# Mutating a minibinder against a Peptidase S24-like protein

The target is a Peptidase S24-like protein from Bacteroidales.

Target sequence: MKNNFKKDIDTSNMPYANKKVYELIQKETNGNVRAFAQSINVSQQVLNRIFCIDKRNGKYPSVSNDIKKGIIEVYDKDEIWFIADIDSNESEMSKHSSEEENNKELDGVEGKAIPLLPVSAQGGRLNDFIVSVRESDCEKVVSPIKDADFAIPVSGDSMAPEYPNGSQVHVKKINENAFIEWGRVYVLDTCNGAVIKRIVPSEREGCVKCLSINPDPIYAPFEVNLDDVYGIYRVMLCLSIK

Starting binder sequence: MDLPDVVYALIRVAEDDDYRWYRLEARPRSDTSYRVTVQDSDGERYEFNVEVRRSGGNWIWRLFALALILARRRAAR

In silico complex, binder last:
Amino acid sequence: MKNNFKKDIDTSNMPYANKKVYELIQKETNGNVRAFAQSINVSQQVLNRIFCIDKRNGKYPSVSNDIKKGIIEVYDKDEIWFIADIDSNESEMSKHSSEEENNKELDGVEGKAIPLLPVSAQGGRLNDFIVSVRESDCEKVVSPIKDADFAIPVSGDSMAPEYPNGSQVHVKKINENAFIEWGRVYVLDTCNGAVIKRIVPSEREGCVKCLSINPDPIYAPFEVNLDDVYGIYRVMLCLSIK
Amino acid sequence: MDLPDVVYALIRVAEDDDYRWYRLEARPRSDTSYRVTVQDSDGERYEFNVEVRRSGGNWIWRLFALALILARRRAAR
């Protein structure tokens, strides 16, 4: 007998990612935790820890980044493998074939969890809500954008049809060393409230020109003095449910 | 709230040179499983069976966000 006996582990209450690691150990090393830990260059102690409830909080530890990195590199997985069942047909990546099955609840998603602010990009001050997010149970959403800062619902029709009422945008704050990419859509946190607009150059120094996508004359262009802007946020993603 | 038979989403993503967009369709398979089709702006089509909890007010957004993450990772290979 070359391998150590596997530990007697009850997986019925484990989080999905922890179960996937356990199953991989069973498949690849026949339950030999020491051999598996060596294969991915982590200590056996670090690996064993994810299969035991932490007495202090009553929960299983998360699968650490070191374990994930090792599994991805050695066993030809990707980060999504920990949140969805991709083993069935993922190895046939050369095909644009029609159907794949992933039948798993997606806890601990690798996308960035960002706060969904309860204020729309047509009114309300983002700074006031951003400060309060740390003190409240603000709802979180998953963003496919790794560096998105928060999500904001769109209210009103000024940016229809591309950013319709009820859609959700994920935004990134523009730091003071970045410049505005003209013609792109931004959320401006102004002294008169937050607005979502296409931003173009203004003939007036210190100002930007805000355009609505909706051509209705009630959404006429206007200019904003950047001295009246508390924050500039690039719209990185818009999700619309139809 | 329960999903209708089919739910659609449009996701636009800002990229360096323009916007890339995705059309998504979610069809219920069970109380917790959905078949999601993602079609990108190049015409490529991806399908996934996705598990999601129907807890909280944003689970439908979570469903489509996860499907897009899966599709974009598939496309990057």

Nothing here has been tested at the bench: the structures and all effects on binding are a model's predictions.

## Trial 1: E51D/A65L

E51D/A65L ranks better than the starting design and becomes the parent, the design on which further mutations are made. On the binder's helix, A65 lies against target V142 and P144, whereas the longer leucine reaches H170 and L239. On the fourth strand, D51 touches target Y16, where E51 had no stable partner. Binder R62 also gains a salt bridge to target E139. Better filling of a largely hydrophobic surface by leucine is a plausible reason, though the trial does not separate the two mutations.

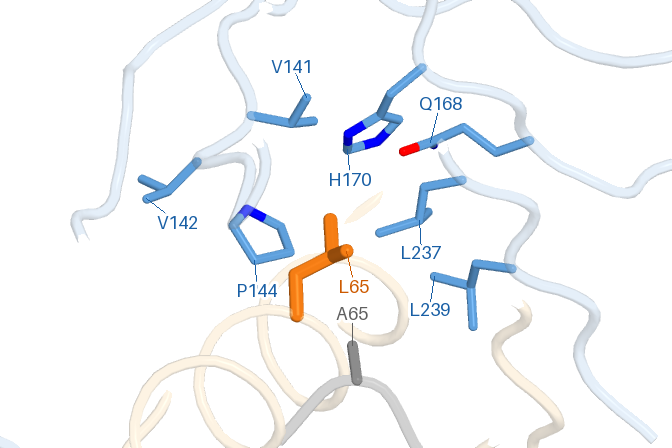
A65L, with the old side chain in gray, the new one in orange, and target residues including V142, P144, H170 and L239 in blue. In every panel, a dashed line is a polar contact in that particular model; the text goes by what most predictions agree on, which may be fewer bonds.

## Trial 2: A14F/R77Q

A14F/R77Q outperforms the parent in silico, and both mutations are carried forward. In the loop after the binder's first strand, A14 touches only target M236. Phenylalanine keeps the backbone hydrogen bond to M236, adds one to R234, and spreads over Y163, V235, M236 and L237. At the binder's C terminus, Q77 gives up arginine's faint contact with target E101 and L106. The pose shifts and some polar contacts go, including binder Y19's hydrogen bond to target Y163. I suspect that burying the ring more than compensates, but F14 is not tested alone.

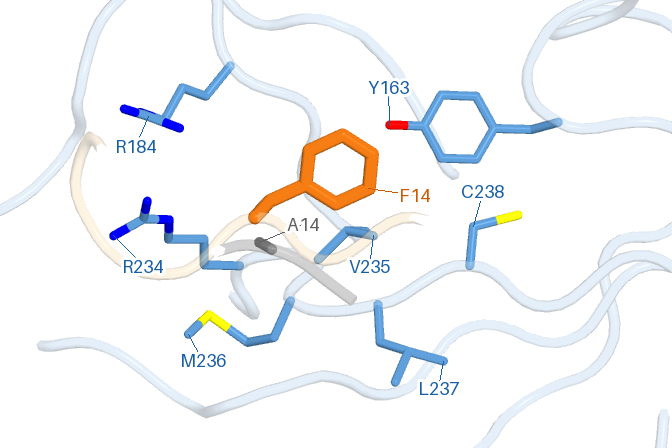
A14F beside target Y163, R234, V235, M236 and L237.

## Trial 3: L65K/I69A

With L65K/I69A, the binder is far less likely to bind, by the model. In the parent, L65 rests on target V141, H170 and L239, and I69, a helical turn away, on V142 and P144. Neither replacement holds a contact, and the binder adopts a different pose. Lysine brings a charge to a greasy surface while alanine removes bulk, so either could be responsible. The parent stays.

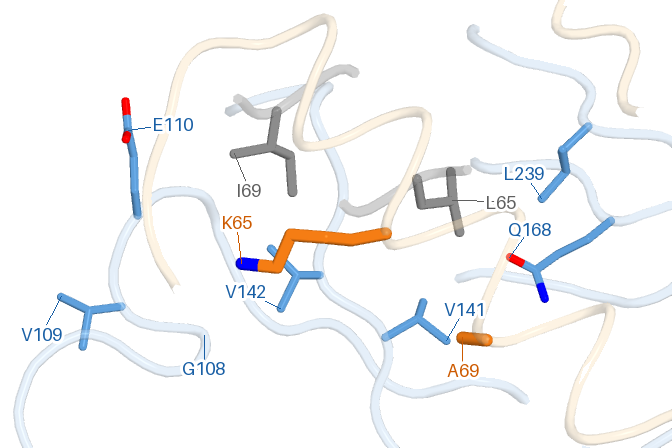
L65K/I69A with target V109, V141, V142 and L239.

## Trial 4: E47Q/L65V

E47Q/L65V is predicted to bind worse and is dropped. Valine meets target S143 in place of leucine's V141, H170 and L239, and binder R62 loses its salt bridge to target E139. On the fourth strand, Q47 only grazes target E90 and E92, where E47 had no lasting contact. Valine is hydrophobic but short and less comfortable in a helix. Taken with alanine and lysine, it suggests that position 65 needs both reach and nonpolar character, although each comparison includes a second mutation.

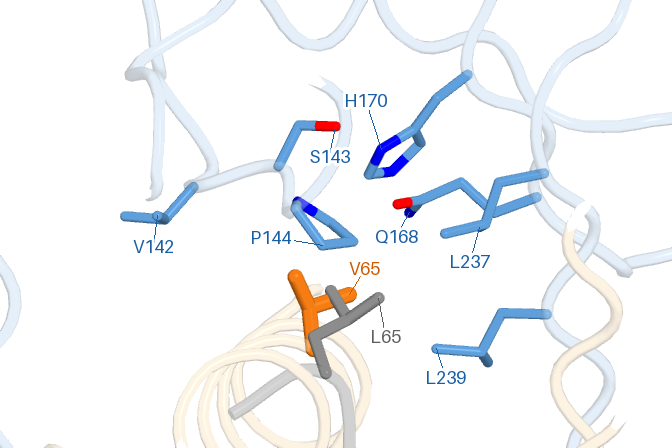
L65V near target S143, H170 and L239.

## Trial 5: I60L

I60L ranks about level with the parent and is not kept. Near the start of the binder's helix, leucine settles against target I241, while isoleucine has no consistent contact in this parent. Binder L66 also picks up target I80. These added contacts bring no evident benefit, and the two isomers seem interchangeable here.

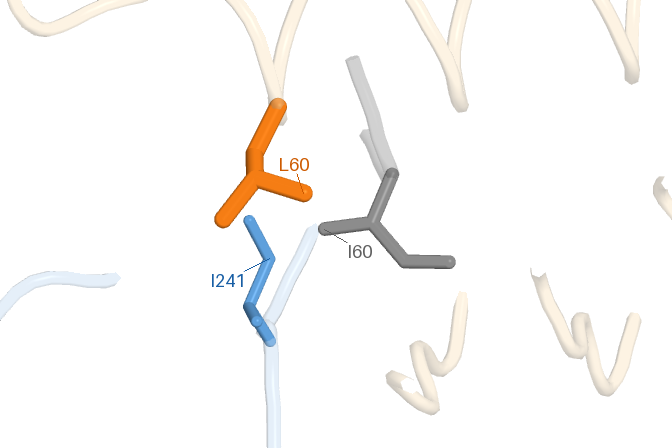
I60L next to target I241.

## Trial 6: D51W

D51W makes no appreciable difference in silico, so aspartate remains. Binder D51 touches target Y16 but also sits near the like charge of target D85. Tryptophan removes both the contact and the possible repulsion, and finds no stable partner of its own. The pose shifts, bringing binder L66 and L70 onto target I80 and I83. Tolerance of such different side chains suggests that position 51 contributes little.

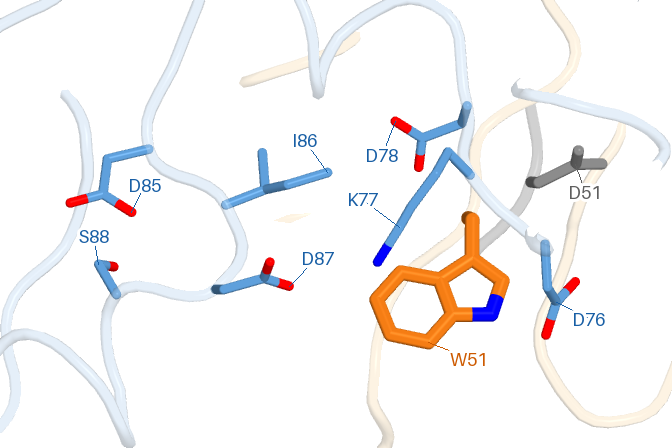
D51W with target residues including D78, D85 and D87.

## Trial 7: I11Y/L68F

The I11Y/L68F variant ranks far worse and is set aside. On the binder's first strand, tyrosine lies against target L237 and L239 just as isoleucine does, and on the helix, F68 presses on target P144 and L237, which leucine only brushes. But the pose shifts. Although binder L65 gains target V142, F14 loses V235 and L237, and R62 loses its salt bridge to E139. My reading is that two larger rings crowd the area around L237 and displace F14, though one alone might be enough.

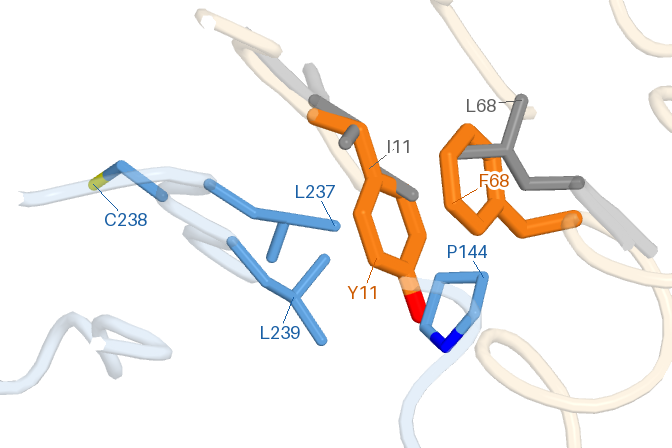
I11Y/L68F against target P144, L237 and L239.

## Trial 8: L10M

L10M is predicted to bind about as well as the parent, which is retained. With either residue, this first-strand position makes a backbone hydrogen bond to target S240. Strand pairing uses main-chain atoms, which probably explains why exchanging similar hydrophobic side chains matters so little.

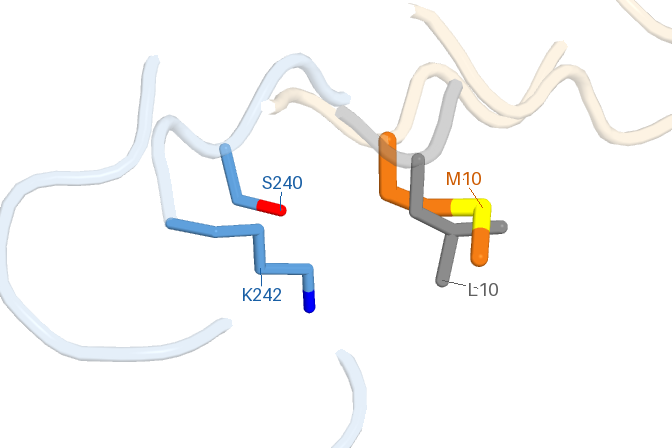
L10M alongside target S240 and K242.

## Trial 9: D17F

D17F underperforms the parent in silico by a wide margin and is discarded. In the binder loop that carries F14, D17 forms a salt bridge with target R184, despite the nearby negative charge of target E181. Phenylalanine cannot make that pairing, and the model no longer places the binder with confidence. Since this is a single mutation, the loss belongs to position 17. The missing salt bridge is the likeliest cause, although the ring could also disturb the loop.

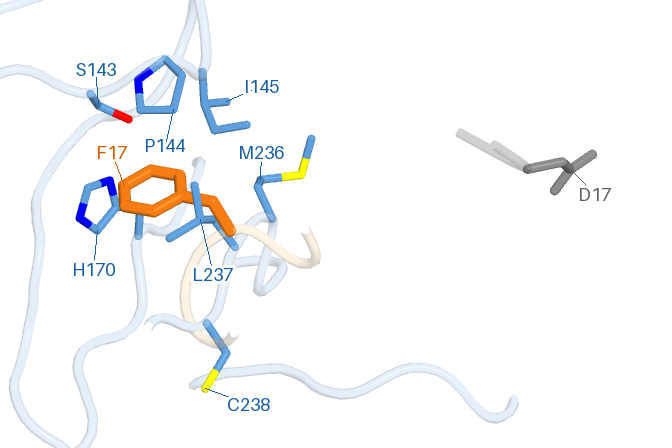
D17F, with the variant laid onto the parent's pose, shown with target P144, I145, M236 and L237.

## Trial 10: R74A

By the model, R74A leaves the binder about as likely to bind as before, and it is not adopted. Late in the binder's helix, R74 lies against target E90 and forms a salt bridge with it. Alanine loses that interaction, and the pose shifts. Unlike the pairing at D17, this one appears dispensable, perhaps because an ion pair at the rim gains little over being solvated.

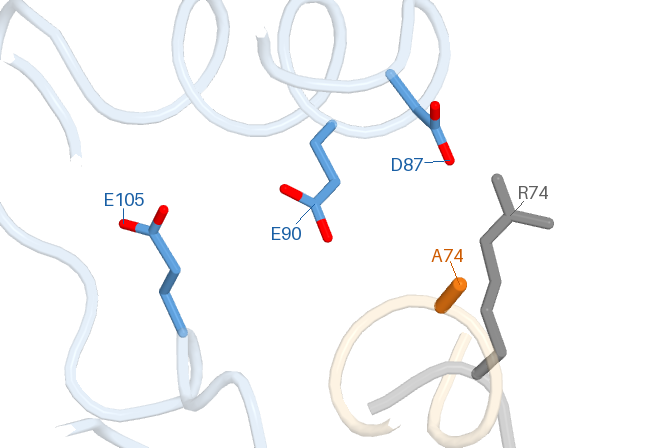
R74A with target D87, E90 and E105.

## Trial 11: R53Y

R53Y ranks much the same as the parent, so arginine stays. In the loop after the binder's fourth strand, R53 touches target P15. In a shifted pose, tyrosine instead meets target K68, K69 and E79, and binder R62 gains a salt bridge to E79. Trading one set of peripheral partners for another seems to leave the overall balance unchanged.

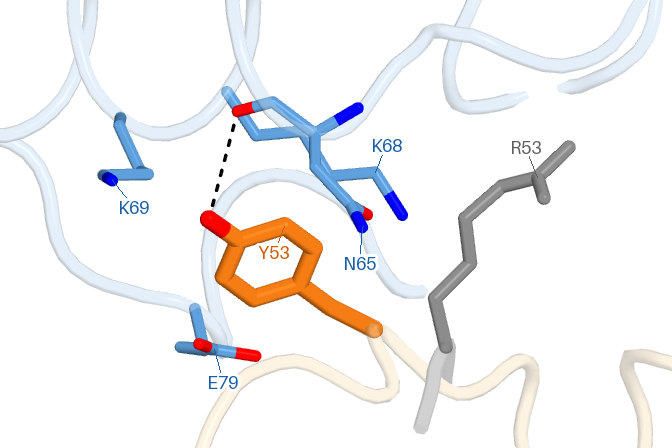
R53Y, with the old binder laid onto the new pose, near target K68, K69 and E79.

## Trial 12: E15I/R74Y

The parent is predicted to bind better than E15I/R74Y and stays in place. Binder loop position 15 contacts target I145 as either glutamate or isoleucine. Y74 gives up the salt bridge to target E90 and just skims M93, while binder R73 gains a salt bridge to target D78. Because R74A loses the E90 pairing without penalty, that loss is an unlikely explanation. The cost may come from isoleucine in the loop or from the tyrosine ring, and the contacts do not settle which.

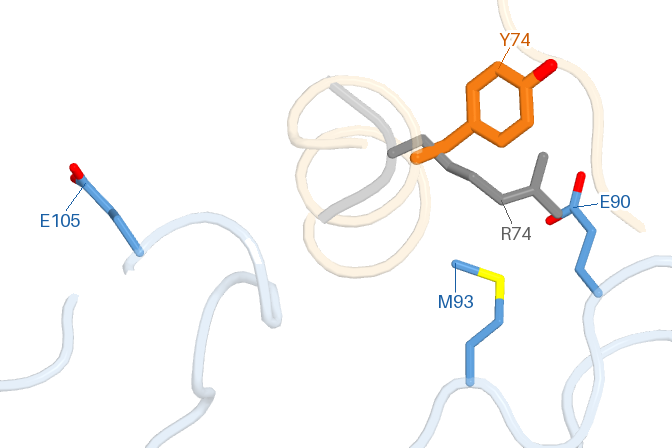
R74Y near target E90, M93 and E105.

## Trial 13: I11P/R62F

I11P/R62F is far less likely to bind, by the model, and goes no further. The parent's I11 covers target L237 and L239, and its helix residue R62 pairs with target E139. The variant has no reliable placement, so its contacts cannot be read. Proline lacks an amide hydrogen and constrains the backbone, which could distort the strand that pairs with the target. Phenylalanine also removes the charge at 62, so proline cannot be assigned all the blame.

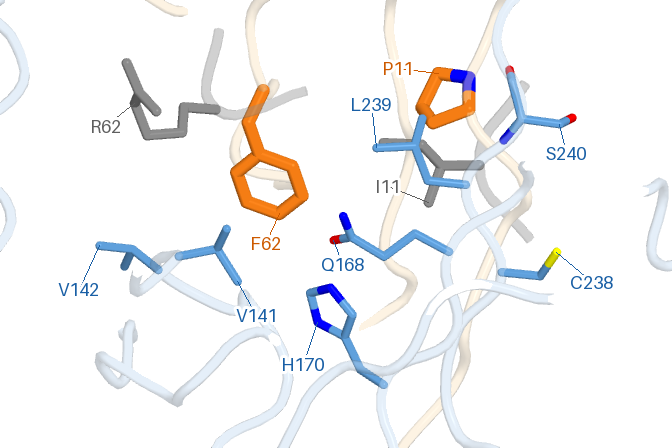
I11P/R62F, with the variant laid onto the parent's pose, shown with target V141, C238, L239 and S240.

## Trial 14: R72N

R72N neither outperforms nor underperforms the parent in silico, and it is left behind. On the binder's helix, R72 has only glancing contact with target P144 and I145. Asparagine still brushes P144 in a shifted pose. Neither side chain is much engaged, so length and charge apparently count for little here.

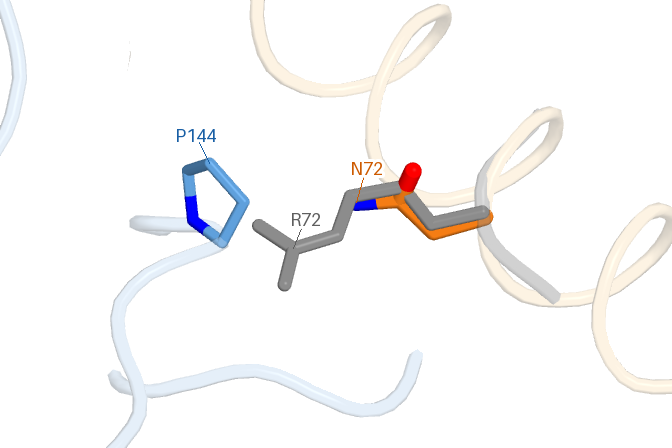
R72N, with the old binder laid onto the new pose, beside target P144.

## Trial 15: Y8E/V13A

Y8E/V13A is predicted to bind far worse, so the parent is kept. Both positions lie on the binder's first strand: Y8 rests against target K242 and shares a backbone hydrogen bond with it, while V13 sits on target L237. Neither new residue keeps a stable contact, and the binder docks differently. Glutamate might be expected to pair with the lysine, but it does not. Both replacements favor strands less and offer less nonpolar surface, which may loosen the pairing from both ends, though their shares are unknown.

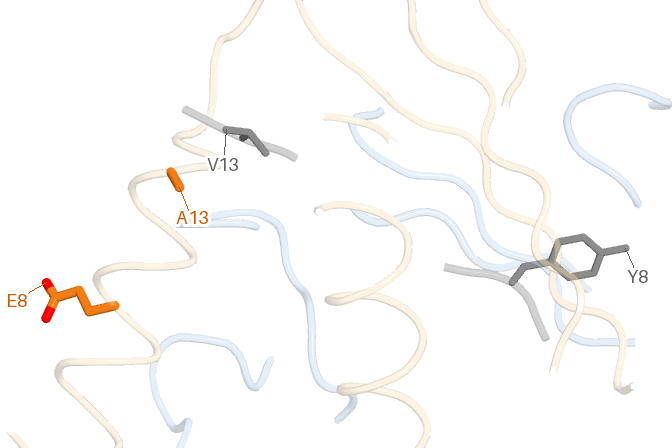
Y8E/V13A, with the old binder laid onto the new pose and no target residue close enough to be drawn.

## Trial 16: W61S

W61S ranks better and becomes the parent. Early in the binder's helix, tryptophan lies across target Q168, L239 and I241, which serine only just reaches. The pose shifts, and binder L65 adds target L237 to its contacts. The gain belongs to this single mutation, even though it removes packing. I infer that the bulky indole holds the helix slightly out of place, and that a small residue lets L65 seat more fully.

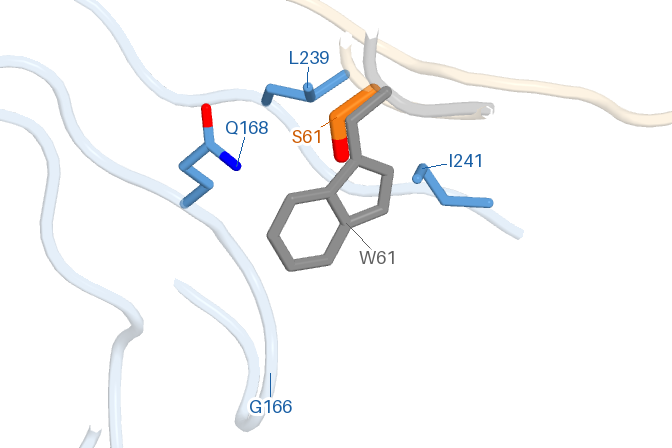
W61S beside target Q168, L239 and I241.

## The final design

The best design overall carries A14F/E51D/W61S/A65L/R77Q. It ranks far better than the starting binder, and its interface is predicted with confidence.

Final sequence: MDLPDVVYALIRVFEDDDYRWYRLEARPRSDTSYRVTVQDSDGERYEFNVDVRRSGGNWISRLFLLALILARRRAAQ

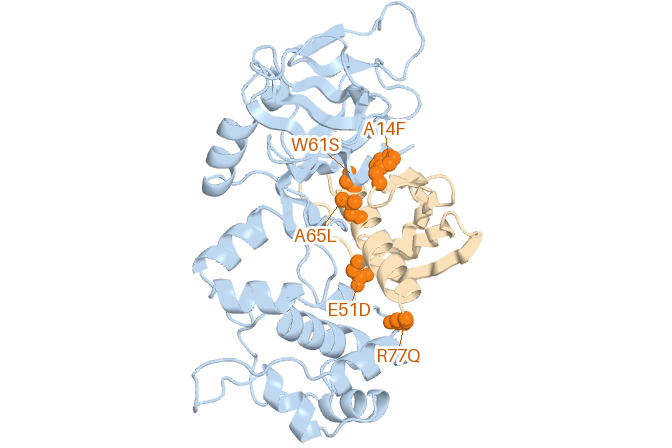
The whole final complex, with the target in pale blue, the binder in pale orange, and the side chains that differ from the start as orange spheres.

## What this target wants from a binder

The predictions favor a binder strand paired with the target's M236 to K242 segment, through backbone hydrogen bonds from binder positions 8, 10, 12 and 14. The favored side chains are tyrosine at 8 against target K242, aliphatic I11 and V13 over target L237 and L239, and an aromatic ring at 14 on target Y163 and V235 to L237. Binder R12 pairs with target E162 but is never varied. The strongest case for a charge is binder D17, opposite target R184.

On the helix, the model prefers leucine at 65, reaching target V141, H170, L237 and L239, with isoleucine at 69 over V142 to P144 and a small residue at 61. Binder positions 10, 51, 53, 60, 72 and 74 each tolerate the single substitution tried.

The predictions argue against replacing D17 with a hydrophobic ring. With less certainty, since the mutations come in pairs, they also disfavor a short or charged residue at 65, proline in the pairing strand, stripping nonpolar surface from 8, 13 and 69, and enlarging 11 and 68 together. Added bulk is favored only where the target appears to have room for it.